Interviewer: The target is a rubrerythrin family protein from Eubacteriales: MEWTDSETRHHLMQAFFMESQAHSRYAFAALQAEQGGLEVVRRCFAAAAAQEEVHARAFYRLLAPCAGQILPLEGCCAVSGGGGILAMLREAGQSEREEFQRPYTRWAEAARGEGCPEAGALFAAVAGAEALHGETFDRLAQALEDGCLFVAEEPVEWVCLECGHVLWSRGAPARCPVCSRPQGYFCRREHGPSAVDGQHIQKTDAERECYALK

The starting minibinder is: SLKFIKFQAKELASTIQFVIKSSEEIASGKMGEGDQKDIKKVIEGNLRIAKVQAKRLKESIDEYLKSL

This is the structural model for those sequences.
């Protein structure tokens, strides 16, 4: 196969470029979320940025047969500014669907049609990961827009992302009772990292006294 | 009990202090319009938390005073 003529080779190089760019943009978004005091958002962007770097490396490895070549590339990069964390979450969610998930799904099919099954499998697998990124960004954006990032209609479990403390409440506390980190360090436990049992499960104010007496 | 009322009052005070501090950050003039909008959304959530805390504190106070 002539590597300079392969559509899959072009798609692999394009994917490497797109993932490398996304790594940087999500790292920048994480810094902005940190400045806004929203650690729960910062960690999501930081995790996505790290995963995009891993994706970039995986695509680049499949370009090994092109070693020693300079491959042409076309691309665009939007410059964001002034919109705040909500705008960044919405932009990221849309980008995950339109610039990553959808193209990678098509490129997976094209790679299989060109007899490149390893590239086809990689595009399909990464498309799945990008769908999850989009779901996470959309969820955070909606919660922030609705004023529900730290409050729920009914009591739910909240986990402190710094120390793992879990509490049962309609709202995340202003400060973690264990580590004193501010409210921005809390997320719904269903969306947080698995904490080994946590230290305490805090109920509503009235239920806290009952639980403590056990 | 007064012990429980004290606990509830401290929780409400903590929520209110967060709202005050966040409002002062907005008033400082040092943040962009998008950041202000984000912080106002967080304040809205904390005001809903404070509303529930205040209702429960009032109920506990009413019960205590009724028992006197």
């Amino acid at each position: 196969m002539e590597w300079t003529d392969s559509e899959t080779r072009h798609h692999l190089m394009q994917a490497f470029f797109m993932e490398s760019q996304a790594h940087s943009r999500y790292a920048f978004a994480a810094l902005q979320a940190e400045q806004g005091g929203l650690e729960v958002v910062r960690r999501c962007f930081a995790a996505a940025a790290a995963q995009e770097e891993v994706h970039a490396r995986a695509f680049y490895r499949l370009l090994a047969p092109c070693a020693g070549q300079i491959l042409p590339l076309e691309g665009c990069c939007a410059v964001s500014g002034g919109g705040g964390i909500l705008a960044m979450l919405r932009e990221a969610g849309q980008s995950e669907r339109e610039e990553f998930q959808r193209p990678y799904t098509r490129w997976a099919e094209a790679a299989r049609g060109e007899g490149c099954p390893e590239a086809g499998a990689l595009f399909a697998a990464v498309a799945g990961a990008e769908a999850l990124h989009g779901e996470t960004f959309d969820r955070l954006a909606q919660a922030l827009e609705d004023g529900c990032l730290f409050v729920a209609e009914e009591p739910v479990e909240w986990v402190c992302l710094e120390c793992g403390h879990v509490l049962w409440s309609r709202g995340a506390p202003a400060r973690c009772p264990v580590c004193s980190r501010p409210q921005g360090y809390f997320c719904r436990r269903e969306h947080g990292p698995s904490a080994v049992d946590g230290q305490h499960i805090q109920k509503t104010d009235a239920e806290r006294e009952c639980y403590a007496l056990k | 009990s007064l012990k429980f009322i004290k606990f509830q009052a401290k929780e409400l005070a903590s929520t209110i202090q967060f709202v005050i501090k966040s409002s002062e950050e907005i008033a400082s003039g040092k943040m962009g319009e998008g950041d202000q909008k984000d912080i106002k959304k967080v304040i809205e959530g904390n005001l809903r938390i404070a509303k529930v805390q205040a209702k429960r504190l009032k109920e506990s106070i009413d019960e205590y005073l009724k028992s006197l």

Designer: All structures and binding effects here are computed, and would need confirming by experiment.

Interviewer: The first mutation is K21D, in the binder's first helix. K21's contacts are unknown because the starting design can't be placed reliably on the target. How does K21D alter recognition?

Designer: Predicted recognition improves greatly, making this the best design so far. D21 just reaches target R175, which probably favors an aspartate's negative charge over a lysine's positive one.

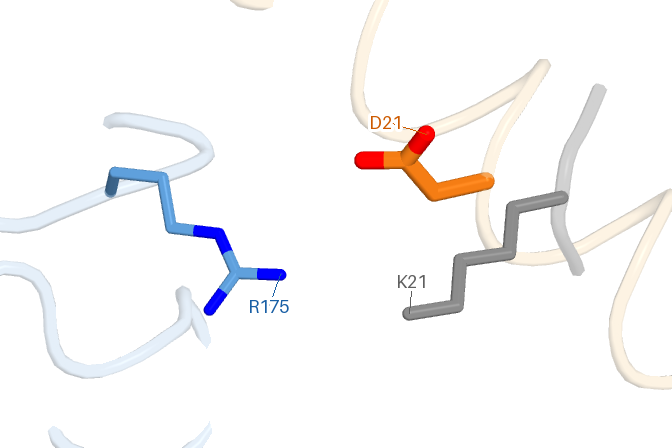
K21D beside target R175, with the old side chain gray, the new one orange and target residues blue. Throughout, dashed lines are the polar contacts of just the one model drawn; the text follows the consensus of the predictions, so the two can differ.

Interviewer: In the same helix, F4 has no consistent partner, while S14 hydrogen-bonds to the backbone of target A174. Is binding impaired by F4R+S14N?

Designer: Yes, predicted binding is impaired, so neither is kept. N14 only grazes A174, and binder E11 loses its hydrogen bond to target S169. Asparagine may fit poorly where the smaller serine bonds, though the mutations aren't separated.

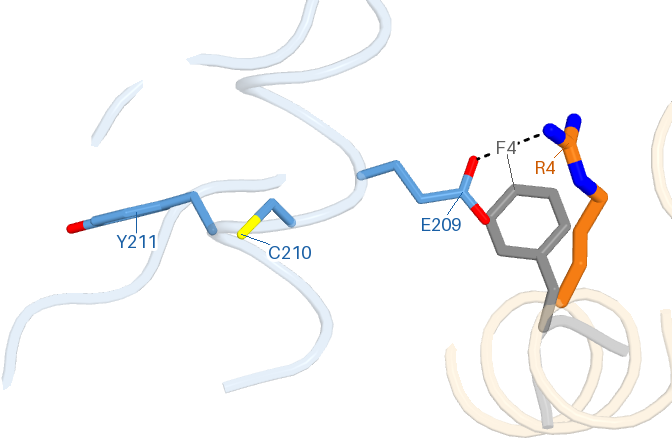
F4R with target E209, C210 and Y211.

Interviewer: R56, in the binder's second helix, lies near target R170, another positive charge. If R56E went in, would the complex be more or less stable?

Designer: More stable, by prediction, and R56E is carried forward. E56 forms salt bridges with target R170 and K214. Turning repulsion into attraction apparently outweighs the packing that binder K41 loses against target L86 and L144.

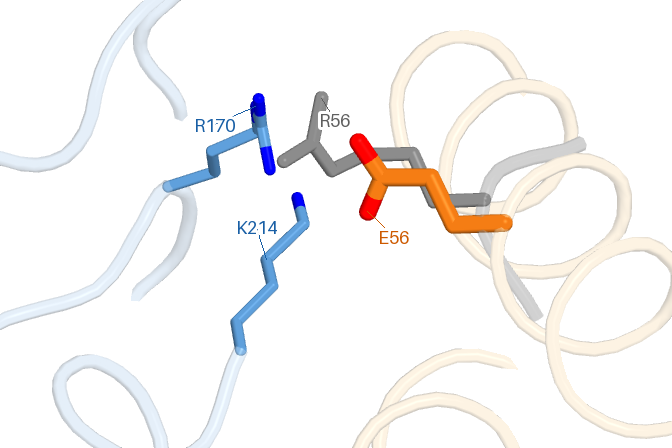
R56E with target R170 and K214.

Interviewer: Binder F7, early in the first helix, rests against target E207 and C210. How does F7L alter recognition?

Designer: Predicted recognition is essentially unchanged, and F7 stays. L7 merely brushes target E209, and binder E11's bond to target S169 disappears. The contacts don't explain why these losses cost so little.

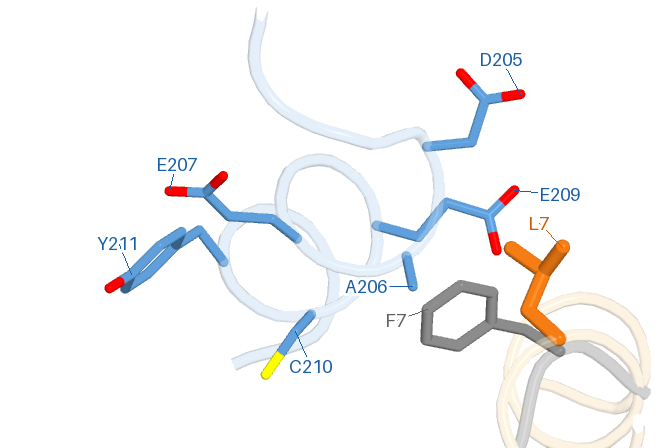
F7L with target D205, A206, E207, E209, C210 and Y211.

Interviewer: Binder F18, in the first helix, lies against target A174 and Q183. Binder D38, in the second, hydrogen-bonds to the backbone of target I85 and L86 and packs against I85 and L144. Is binding impaired by F18L+D38L?

Designer: Yes, severely in the prediction, so both are dropped. No dependable bound arrangement remains. Leucine's side chain cannot accept the hydrogen bonds that aspartate does, which makes D38L a plausible cause, but F18L may contribute.

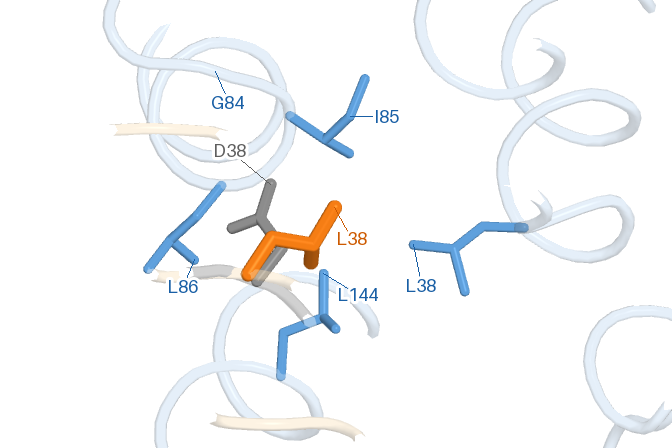
D38L with target L38, G84, I85, L86 and L144.

Interviewer: In the best design so far, F4 now touches target C210 and K214. Would F4L make the complex more or less stable?

Designer: The modelled complex is about equally stable, so F4L isn't adopted. L4 settles against target L213 and K214, suggesting that this end of the helix doesn't need an aromatic ring.

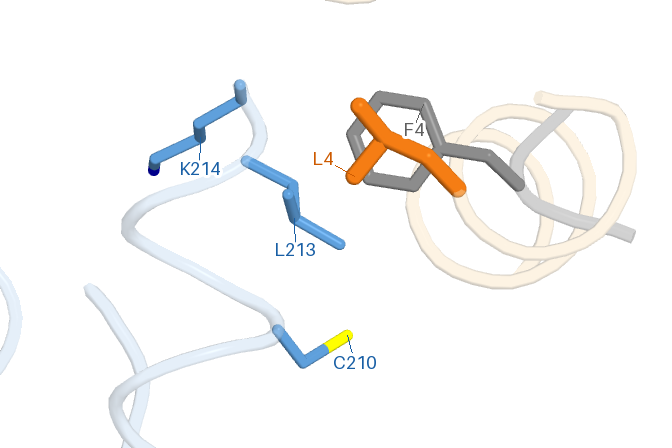
F4L with target C210, L213 and K214.

Interviewer: Binder I49, in the second helix, sits against target V151 and R170. What does I49T do to recognition?

Designer: Predicted recognition worsens, and I49 stays. T49 keeps V151 but loses R170. The smaller, more polar threonine probably covers less of the surface offered by the valine and the arginine's hydrocarbon stem.

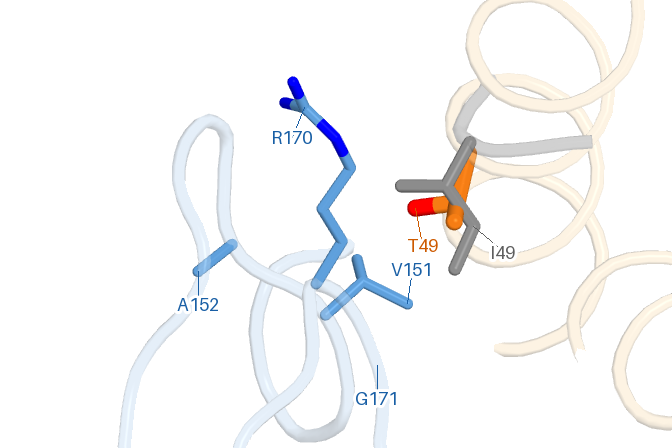
I49T with target V151, A152, R170 and G171.

Interviewer: Earlier in that helix, G34 skims target G83 and G84, and binder V42 leans on target F150. Is binding impaired by G34L+V42L?

Designer: Yes, it's predicted to weaken, and the pair is set aside. L34 packs against target G83, and L42 against target L144, L149 and F150, but binder D38 loses its backbone bond to target L86. Added bulk at either position may displace that aspartate.

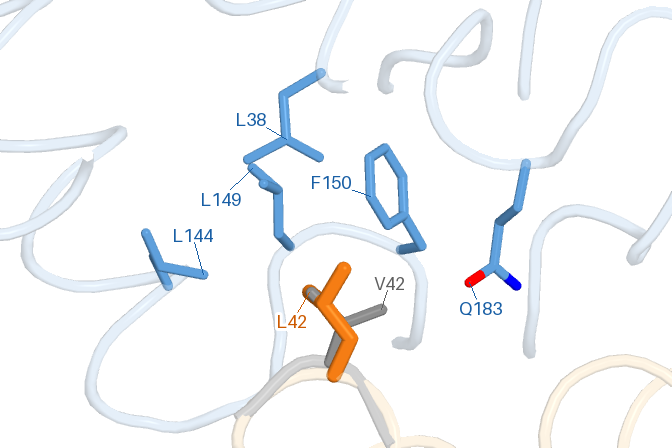
V42L with target L38, L144, L149, F150 and Q183.

Interviewer: Also in the second helix, K41 lightly touches target L144, E145 and G147, while binder R48 hydrogen-bonds to the backbone of target D146 and G147. With K41N+R48M, would the complex be more or less stable?

Designer: Far less stable, as computed, so neither is kept. N41 retains the same light contacts, but M48 has no lasting partner. Methionine's inability to donate arginine's hydrogen bonds may matter, as may removing positive charges near target E145 and D146. Neither mutation is isolated.

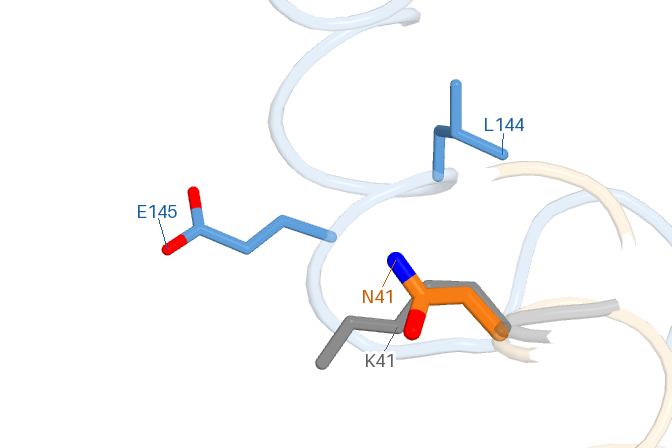
K41N with target L144 and E145.

Interviewer: How does K41W alone, replacing that same loosely engaged lysine, alter recognition?

Designer: Recognition is expected to worsen, so K41 remains. W41 lies against target L86, L144 and E145, and that added contact doesn't explain the result. Both replacements here remove a positive charge, which this acidic stretch of the target may prefer.

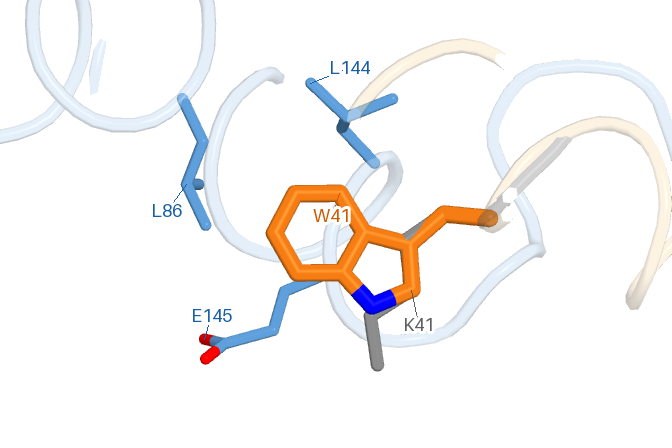
K41W with target L86, L144 and E145.

Interviewer: Back in the first helix, binder F4 contacts target C210 and K214, and binder F18 contacts target A174 and Q183. Is binding impaired by F4R+F18S?

Designer: Not at all; predicted binding is enhanced, and both join the best design so far. R4 packs against target E209, C210 and L213, while S18 grazes target A172, P173, A174 and Q183. Binder S1 gains a hydrogen bond to target E209, and binder Q8 and Q17 meet target C210 and A174, respectively. Arginine may suit the acidic E209, and serine may let the helix settle closer. F4R also appears in a losing variant, so its own contribution is unclear.

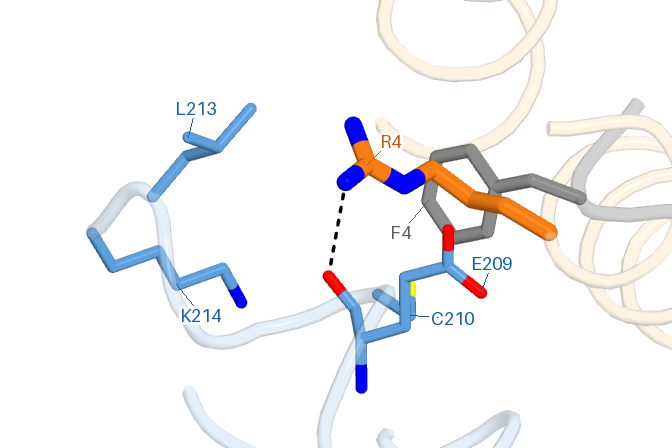
F4R with target E209, C210, L213 and K214.

Interviewer: If S18N replaced that lightly touching serine, would the complex be more or less stable?

Designer: About equally stable in the prediction, so S18 stays. N18 hydrogen-bonds to the backbone of target A172 and rests against A174 and Q183. The new bond may only repay the cost of stripping water from the amide.

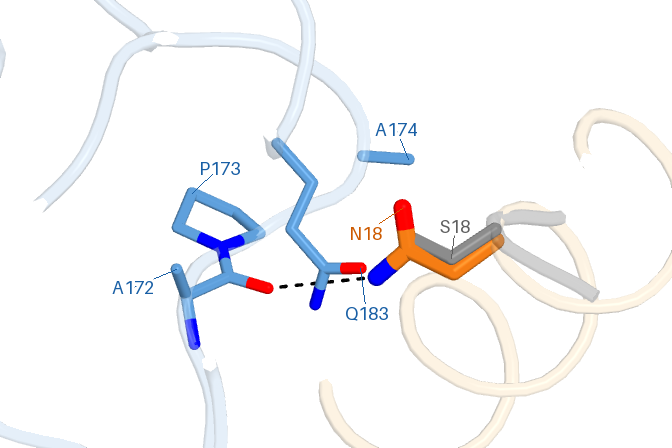
S18N with target A172, P173, A174 and Q183.

Interviewer: Binder E25, late in the first helix, has no regular partner, while binder I49 still meets target V151 and R170. How does E25L+I49L alter recognition?

Designer: Predicted recognition improves, and both are carried forward. L25 reaches target G36, and L49 keeps isoleucine's partners. Binder D35 and I39 gain packing against target Q32 and G36, respectively. Binder M31 leaves G36, and binder S1 and R48 lose their respective bonds to target E209 and G147. New nonpolar contact around G36 may explain the gain, though I49L could share the credit.

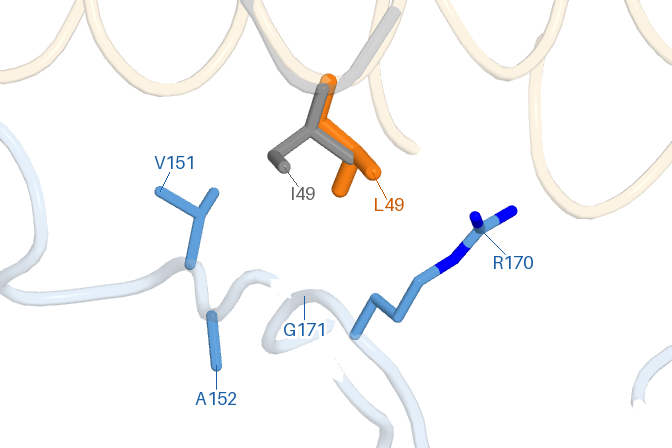
I49L with target V151, A152, R170 and G171.

Interviewer: In the second helix, binder I39 covers target G36 and L38, and binder N46 hydrogen-bonds to target Q183. Is binding impaired by I39S+N46F?

Designer: Yes, modelled binding suffers, and neither is kept. S39 scarcely reaches G36, while F46 trades the hydrogen bond for packing against target F150, V151 and Q183. The first helix's contacts shift too: binder S18 bonds to Q183, and binder E11 swaps target S169 for R170 and Y211. The gains apparently can't offset losing isoleucine's bulk, asparagine's bond, or both.

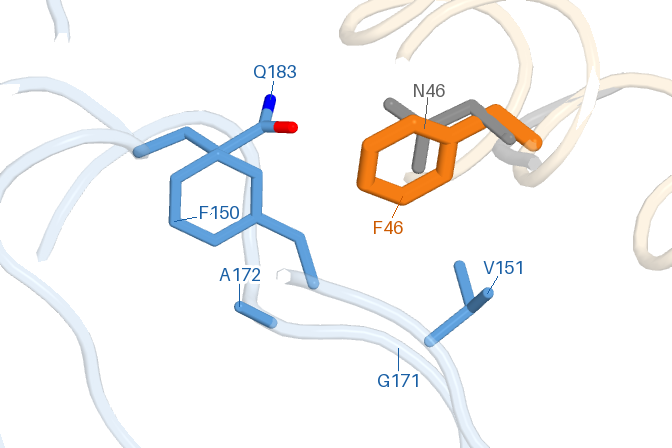
N46F with target F150, V151, G171, A172 and Q183.

Interviewer: Binder S14 and N46 bond to target A174 and Q183, respectively. Would S14W+N46T leave the complex more or less stable?

Designer: Less stable, by prediction, so both are dropped. W14 lies against target P173, and T46 only brushes target V151. Binder S18 picks up a bond to Q183, but binder R4 and F7 lose some packing. Losing the original hydrogen bonds probably hurts, though their shares can't be separated.

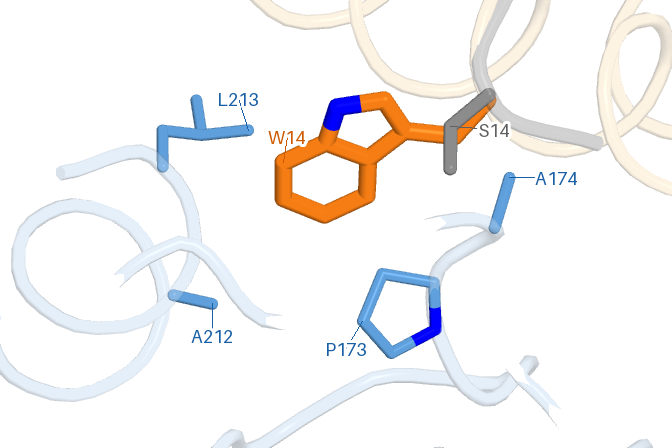
S14W with target P173, A174, A212 and L213.

Interviewer: Which design is best overall?

Designer: The one carrying F4R+F18S+K21D+E25L+I49L+R56E. It has a confidently modelled interface and is predicted to bind far better than the start: SLKRIKFQAKELASTIQSVIDSSELIASGKMGEGDQKDIKKVIEGNLRLAKVQAKELKESIDEYLKSL

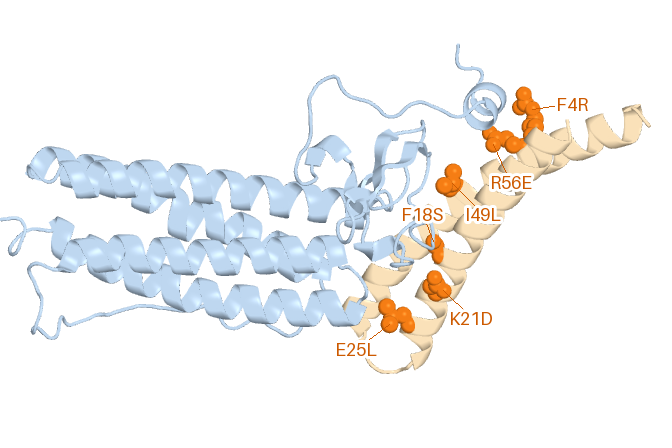
The final complex, with the target pale blue, the binder pale orange and side chains that differ from the start as orange spheres.

Interviewer: What does this target want from a binder?

Designer: Most clearly, the predictions favor acidic side chains facing its arginines. Binder D21 and E56 each help as single mutations, and end in salt bridges with target R175 and R170, respectively.

They also favor compact hydrogen-bonding residues: binder S14 at target A174's backbone, binder D38 at the backbone of target I85 and L86, and binder N46 at target Q183, although that evidence comes from paired mutations. Binder E11 and D35 add bonds to target S169 and Q32.

Nonpolar packing comes from binder L25 and I39 around target G36, binder V42 on target F150, and leucine or isoleucine at 49 on target V151 and R170. Binder positions 4, 7 and 18 are more tolerant.

The predictions argue against threonine at 49, removing the positive charges at 41 and 48 together, and enlarging 34 and 42 together. They repeatedly disfavor variants that trade a well-placed hydrogen bond for a greasy side chain, even when it touches more of the target.